# Substitutions in a minibinder against a Bacteroidota response regulatory domain-containing protein

The target is a response regulatory domain-containing protein from Bacteroidota.

Target sequence: MSQINILAVANHPEILETIIRLINQNEQWHGLPAGSLEEAEEVLRLNSIDLVLLGVGVDEETGEHITSLCRSIDPRIVCLRHFGGGSGLLYSEIRHALAGG

Starting minibinder sequence: SKKELKKLIKELKKEYKGIKSLIDKELRKAIEKFIKNGNPTLEEALAFKKKIPNYYQKNIKKYSKEENYKFFKVFTALNDVIEFLEQQQ

Backbone model:
């Protein structure tokens, strides 16, 4: 299985639904949602995550916590801040971030 | 096509109304100027793309969950404008 697992973190269910749908439009990507810091921590511990999207509603403190956790689990996990939907920009930003690794 | 760009900017204007009262006067003026332009270049749109998210990030603790969703819709509409302009390159 060559899927890339992407954790999307945001604090509004409609935001998560939109972002996950956009991620899953790419057959090579699999989106996992988290609506809170606790949920994000659980997803990171139970899954092999390749990239984390820190979305709308995730403040600086929470984002730093998630980034530090990612680094302790696997320093290859890419963390990036992404606000909004729009499939083209989301796709290009994710591709760019993954290629940097 | 300029017709598609105008449609996307109208959508941005629509979503902007939801955050107008949530942002300061300087950002309101900047967004309204961008919308009035109606025919921005990719370079102009990319330079502007940072203004709203930067303001949002600095003020994120002020906003409720529902207000966050209003910002999300504005970010989405702006991303759609930028994506269209990138396709025209």
């Amino acid at each position: 299985m060559s899927q890339i697992n992407i954790l999307a973190v945001a604090n509004h269910p409609e935001i998560l639904e939109t972002i996950i749908r956009l991620i899953n439009q790419n057959e090579q990507w699999h989106g996992l949602p988290a609506g809170s810091l606790e949920e994000a921590e659980e997803v990171l511990r139970l899954n092999s995550i390749d990239l984390v999207l820190l979305g709308v509603g995730v403040d600086e403190e929470t984002g730093e916590h998630i980034t530090s956790l990612c680094r302790s689990i696997d320093p290859r996990i890419v963390c990036l801040r992404h606000f909004g939907g729009g499939s083209g920009l989301l796709y290009s930003e994710i591709r760019h971030a993954l290629a940097g690794g | 096509s300029k017709k598609e760009l105008k449609k996307l900017i109208k959508e941005l204007k629509k979503e902007y109304k939801g955050i107008k009262s949530l942002i300061d006067k300087e950002l309101r003026k900047a967004i309204e100027k961008f919308i009035k332009n109606g025919n921005p270049t990719l370079e102009e749109a990319l330079a502007f793309k940072k203004k709203i998210p930067n303001y949002y990030q600095k003020n994120i603790k002020k906003y409720s969950k529902e207000e966050n969703y209003k910002f999300f819709k504005v970010f989405t509409a702006l991303n759609d404008v930028i994506e269209f302009l990138e396709q025209q390159q």

All structures and binding outcomes described here are computational predictions, not experimental measurements.

## 1. F72I

F72, in helix 4 of the binder, lies against target residues I15, T18, I19, V56, G84 and G85. With F72I, the design ranks far worse than the starting sequence, which remains the working design. No reliable binding pose is predicted, so new contacts cannot be assigned. Isoleucine is still hydrophobic, but its shorter, branched side chain probably cannot fill the space that the ring spans between the target's helix and loops.

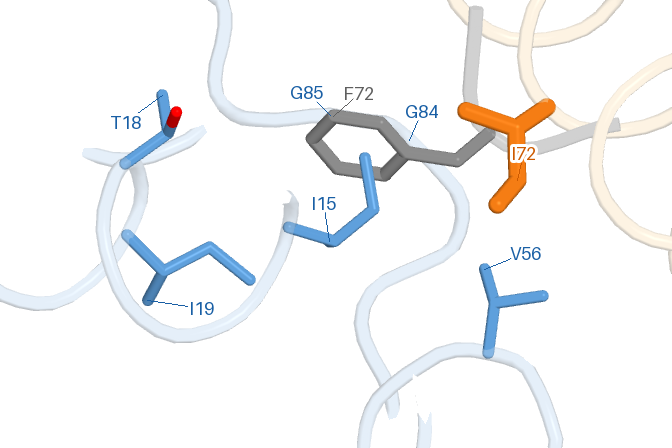
F72I beside target I15, T18, I19, V56, G84 and G85, with the old side chain in gray, the new one in orange and target residues in blue. Each close-up shows one of several predicted models, with close polar atoms joined by dashes; a bond that most other predictions lack is treated as absent in the text.

## 2. E66D

E66D shortens a helix 4 glutamate that hydrogen-bonds to target H12. The design ranks about level with the working design and is not kept. D66 loses the hydrogen bond and only grazes H12, which suggests that this bond adds little to predicted binding.

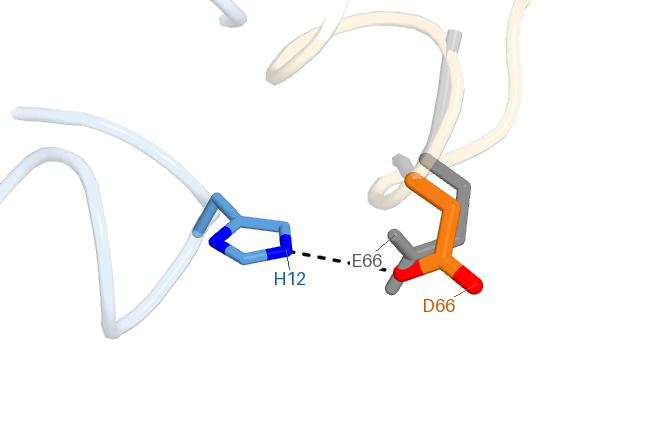
E66D beside target H12.

## 3. Y69F

Y69 in helix 4 rests on target H12, E14 and I15, and Y69F removes its hydroxyl group. The ranking is essentially unchanged, so tyrosine stays. F69 touches the same residues, implying that the ring supplies the contact and the hydroxyl is dispensable.

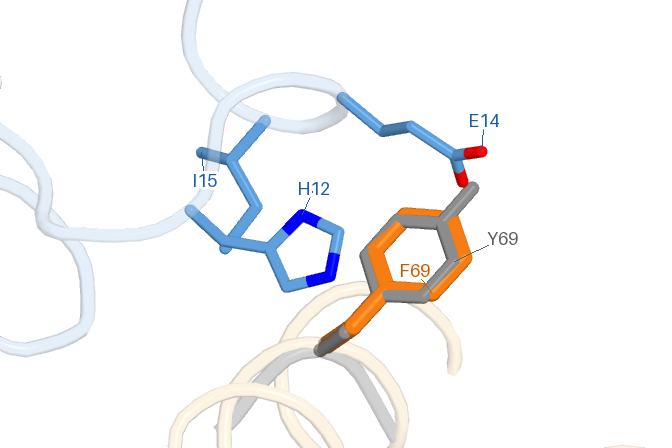
Y69F with target H12, E14 and I15.

## 4. N68F

N68F places a large aromatic group in helix 4, where asparagine hydrogen-bonds to target N11 and touches target V56. This design ranks far worse and is discarded. The complex cannot be modelled with confidence. A plausible explanation is that the ring is too bulky or too nonpolar for the space beside these target loops.

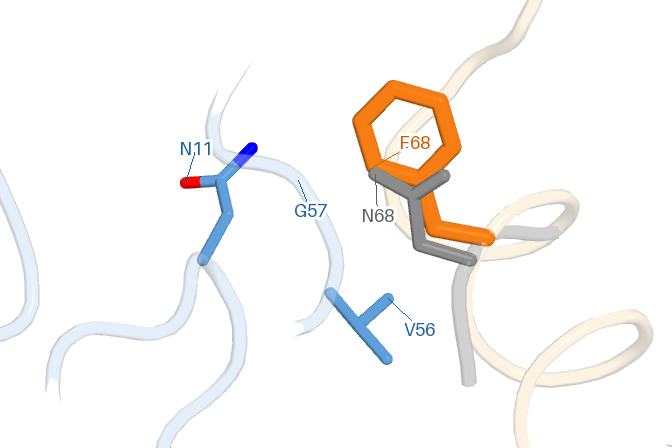
N68F near target N11, V56 and G57.

## 5. K65S

Binder K65, also in helix 4, leans on target N11. K65S makes no appreciable difference to the ranking and is not carried forward. Serine forms a hydrogen bond to the N11 backbone, which may simply offset the lost packing of the longer side chain.

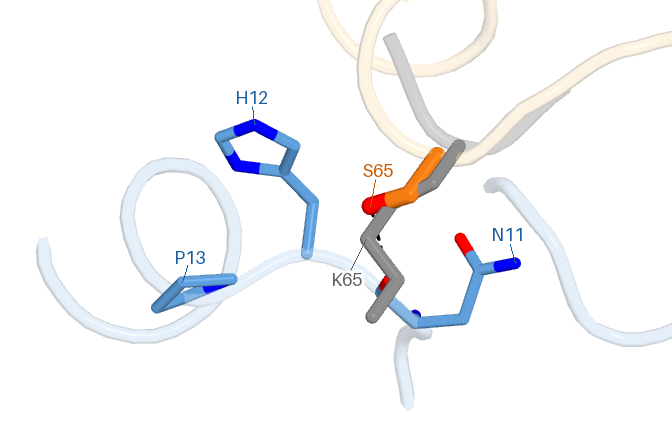
K65S beside target N11, H12 and P13.

## 6. Q57M

Q57, in helix 3 of the binder, makes only glancing contact with target V58, D59, E60, R81 and F83. The Q57M design ranks better and becomes the working design. Methionine settles against target D59, R81 and F83, although binder I60 loses its contact with target V58. A flexible, nonpolar side chain probably suits the F83 ring and the aliphatic portions of the charged residues better than an amide does.

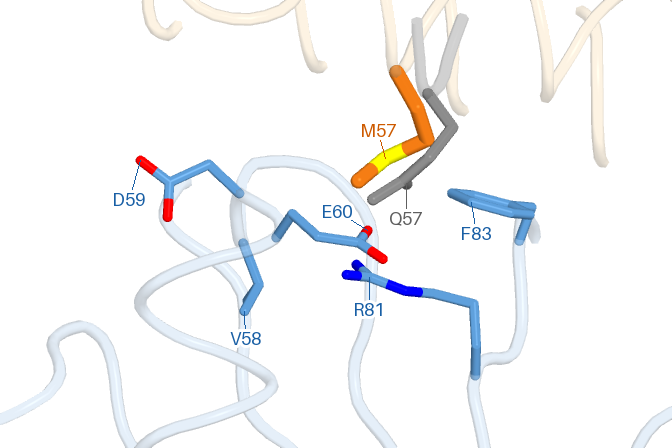
Q57M among target V58, D59, E60, R81 and F83.

## 7. N79D

N79 in helix 4 hydrogen-bonds to the backbone of target F83 and G85 and touches target L89. N79D, which adds a negative charge with little change in size, ranks better and joins M57 in the working design. D79 keeps the L89 contact but now lies against target G86 and hydrogen-bonds to its backbone. Glycine-rich loops often expose backbone NH groups, so the carboxylate may find a particularly suitable donor here.

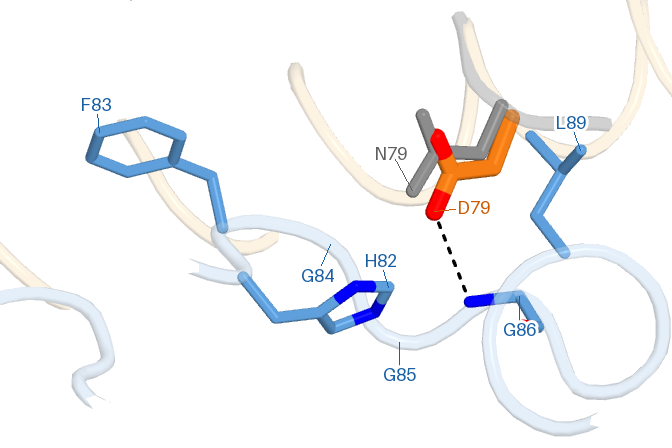
N79D alongside target H82, F83, G84, G85, G86 and L89.

## 8. E86Q

E86Q neutralizes a helix 4 glutamate that only brushes target L89. The design ranks about the same, and the working design retains E86. Q86 has equally little contact with L89, consistent with a peripheral position where the negative charge matters little.

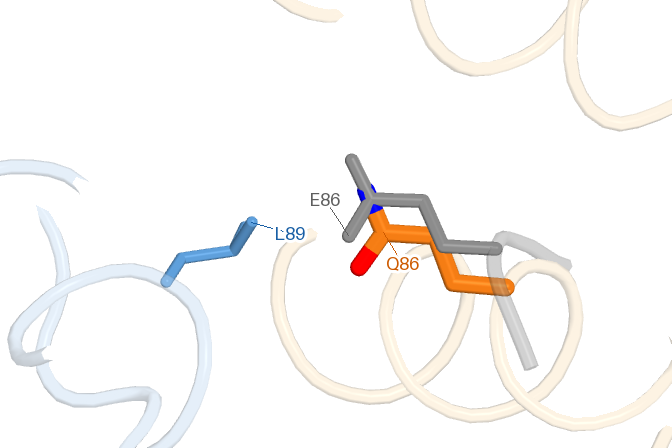
E86Q near target L89.

## 9. F75Q

The ring of F75 in helix 4 sits against target V56 and F83. Replacing it with a polar amide, F75Q, leaves the ranking about where it was, and the substitution is not adopted. Q75 contacts target F83 and G84, while binder K49 gains a salt bridge to target E93. These contacts may compensate for the loss at V56, or the ring may contribute little to begin with.

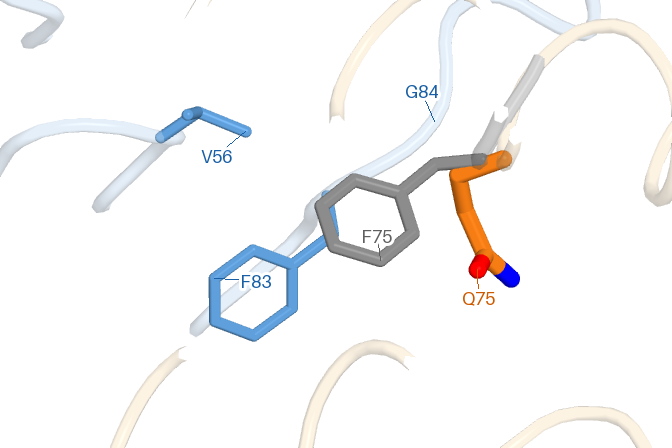
F75Q with target V56, F83 and G84.

## 10. F72A

F72A removes the binder ring that spans target I15, T18, I19, V56, G84 and G85. The result ranks far worse than the working design, and F72 is retained. Alanine reaches only I15 and V56. Binder T76 also stops packing against target G85, and binder D79 loses its hydrogen bond and packing with target G86. A new hydrogen bond from binder Y69 to target E14 does not rescue the design. Together with F72I, this suggests that the phenyl ring both fills a hydrophobic site and helps seat helix 4 against the glycine-rich loop.

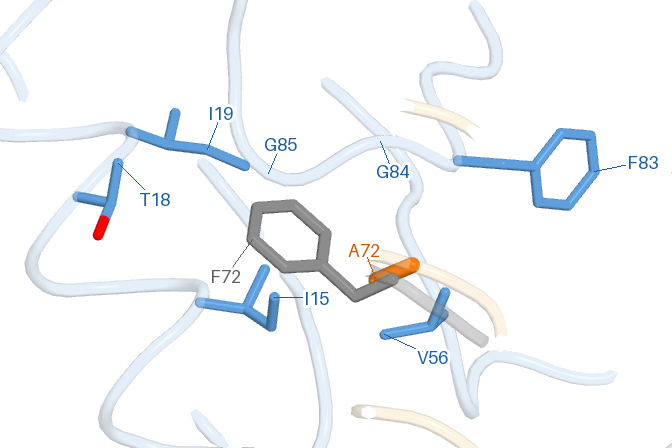
F72A among target I15, T18, I19, V56, F83, G84 and G85.

## 11. M57Q

M57Q restores the original glutamine where the binder's methionine rests on target D59, R81 and F83, this time with D79 present. The reversal ranks worse, so M57 stays. Q57 merely skims target E60, R81 and F83. Elsewhere, binder I60 regains target V58 and binder D79 adds contacts with target H82 and G84, while binder E83 loses its hydrogen bond to the target G88 backbone. Methionine thus outranks glutamine with either residue at position 79, probably because it packs more closely.

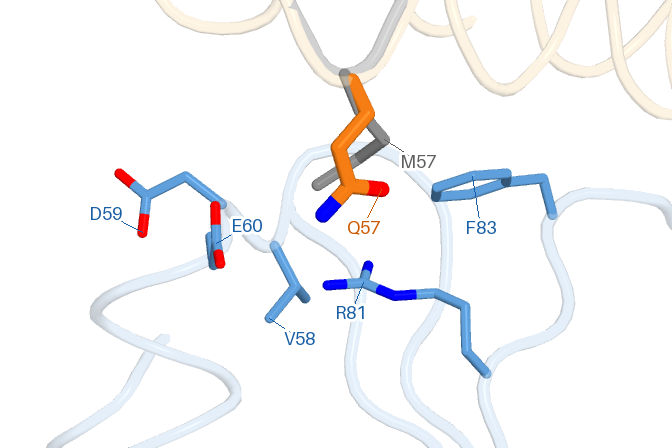
M57Q among target V58, D59, E60, R81 and F83.

## 12. I82A

I82 in helix 4 makes a hydrophobic contact with target L89. After truncation by I82A, the design ranks on a par with the working design and is set aside. A82 has no persistent target contact. The packing of binder Y56 on target F83 and the hydrogen bond from binder E83 to target G88 also disappear. The contacts do not explain why these losses are tolerated.

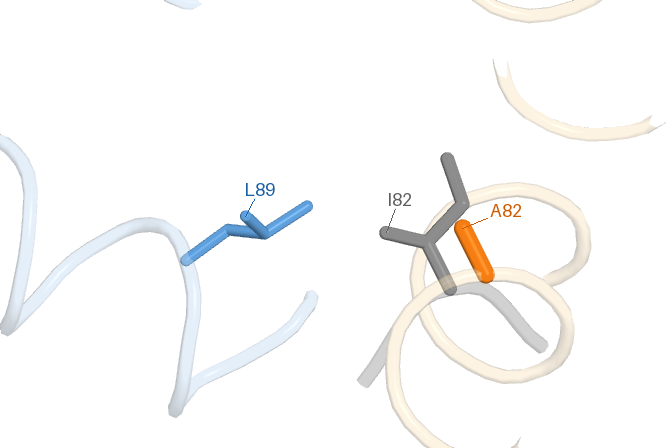
I82A beside target L89.

## 13. E86K

E86K reverses the charge of binder E86, which is in marginal contact with target L89. The ranking hardly moves, and the substitution is not kept. Lysine likewise only brushes L89. Binder K49 gains a salt bridge to target E93, and binder E83 loses its hydrogen bond to target G88. With acidic, neutral and basic residues ranking alike, position 86 appears insensitive to charge.

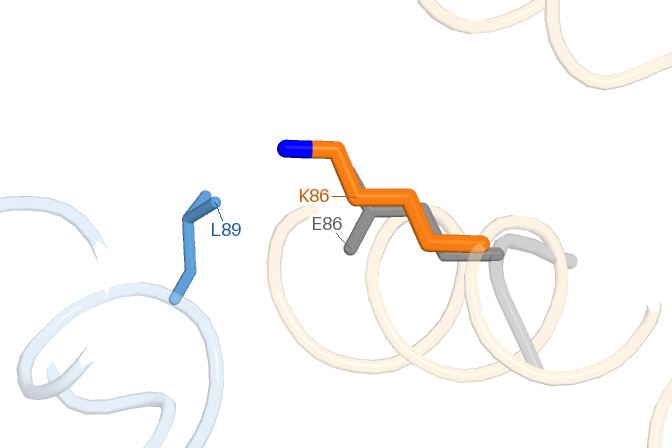
E86K near target L89.

## 14. E83D

Binder E83, in helix 4, touches target G88 and hydrogen-bonds to its backbone. The shorter E83D variant ranks about equally, leaving the working design unchanged. D83 still touches G88 but makes no hydrogen bond to it, and the salt bridge between binder K49 and target E93 appears. The bond to G88 seems to be either minor or readily compensated.

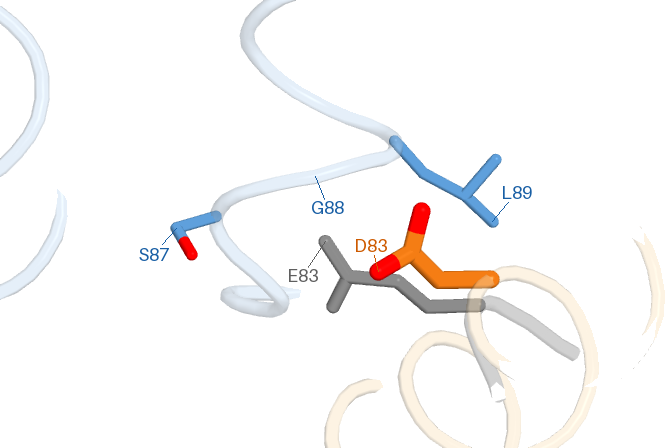
E83D alongside target S87, G88 and L89.

## 15. K65R

In the current working design, K65 rests against target H12. K65R preserves the positive charge and ranks much the same, so lysine remains. Arginine contacts both N11 and H12 of the target and hydrogen-bonds to the N11 backbone. As with serine, that bond brings no clear benefit, perhaps because it only replaces a bond to water.

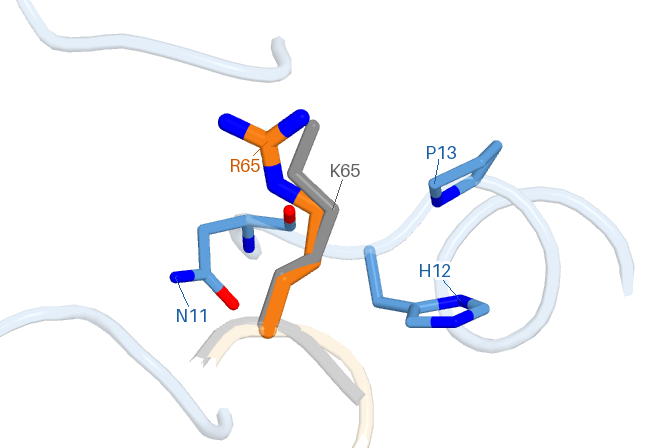
K65R beside target N11, H12 and P13.

## 16. T76W

T76 in helix 4 lies against target G85 and hydrogen-bonds to its backbone. The T76W design ranks worse and is dropped. Tryptophan reaches a wider surface, comprising target T18, L22, G84, G85 and G86, but the threonine's hydrogen bond is gone. Binder F72 loses contact with G85, and binder D79 gives up G86 for a hydrogen bond to the G85 backbone. The bulky indole probably disturbs the fit of its neighbors along the loop, at a cost that its own packing does not repay.

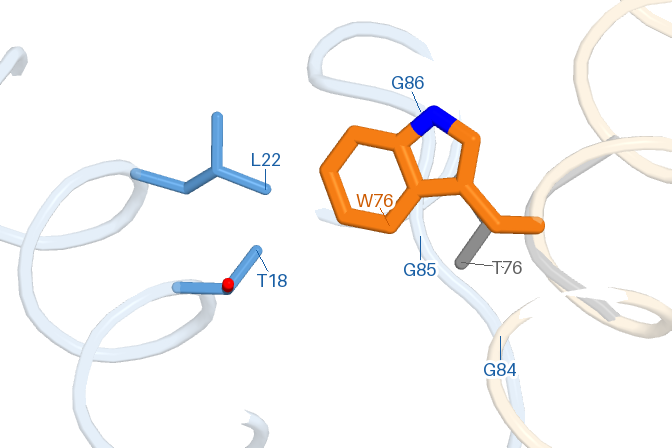
T76W with target T18, L22, G84, G85 and G86.

## 17. N68S

N68S puts a smaller polar residue in place of the binder asparagine that hydrogen-bonds to target N11 and touches target V56. It ranks better and is adopted into the working design. S68 makes only faint contact with target N11, V56 and G57, and binder Y56 no longer rests on target F83, so the contacts do not account for the gain. Given the result with N68F, one interpretation is that this position is crowded and a smaller side chain relieves strain.

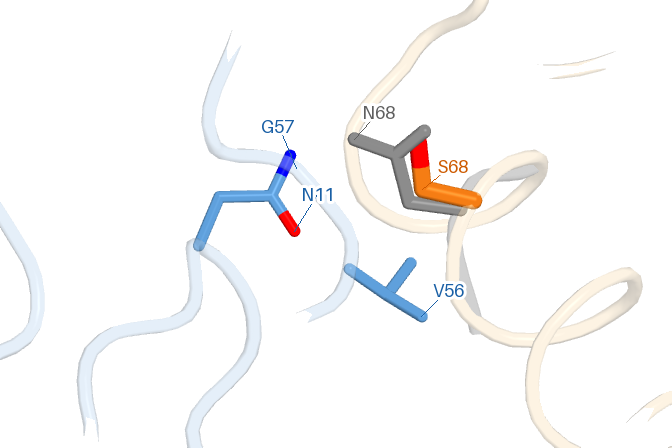
N68S near target N11, V56 and G57.

## The best design and what the target favors

The best design overall carries Q57M+N68S+N79D. It ranks far better than the starting design, and its interface is predicted with confidence.

Final sequence: SKKELKKLIKELKKEYKGIKSLIDKELRKAIEKFIKNGNPTLEEALAFKKKIPNYYMKNIKKYSKEESYKFFKVFTALDDVIEFLEQQQ

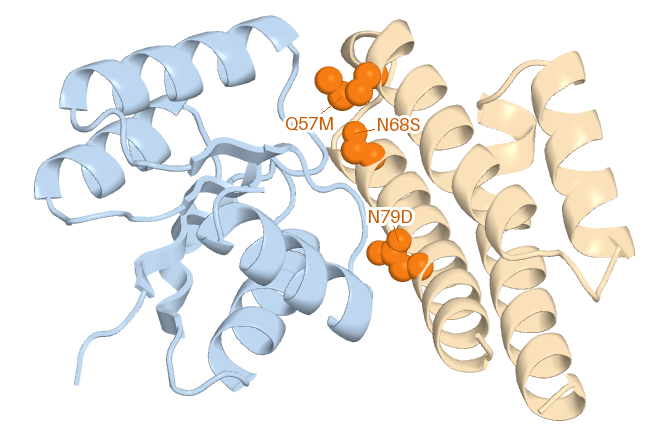
The final complex, with the target in pale blue, the binder in pale orange and the Q57M+N68S+N79D side chains as orange spheres.

The predictions favor a binder anchored by phenylalanine at position 72, between target I15, T18, I19 and V56 and the glycine-rich loop. Along that loop they favor compact side chains that hydrogen-bond to the target backbone: threonine at 76 for G85 and aspartate at 79 for G86. In helix 3, a flexible hydrophobic methionine at 57 is preferred over glutamine against target D59, R81 and F83. At binder position 68, serine, the smallest residue tried, ranks best.

Binder positions 65, 66, 69, 75, 82, 83 and 86 tolerate the single substitutions tried, with no clear gain. The changes to avoid, according to the predictions, are a smaller aliphatic residue at 72, a bulky aromatic residue at 68 or 76, and a return to glutamine at 57. Additional contacts alone do not ensure better predicted binding, which appears to depend more on side chains that fit the space along the target's loops.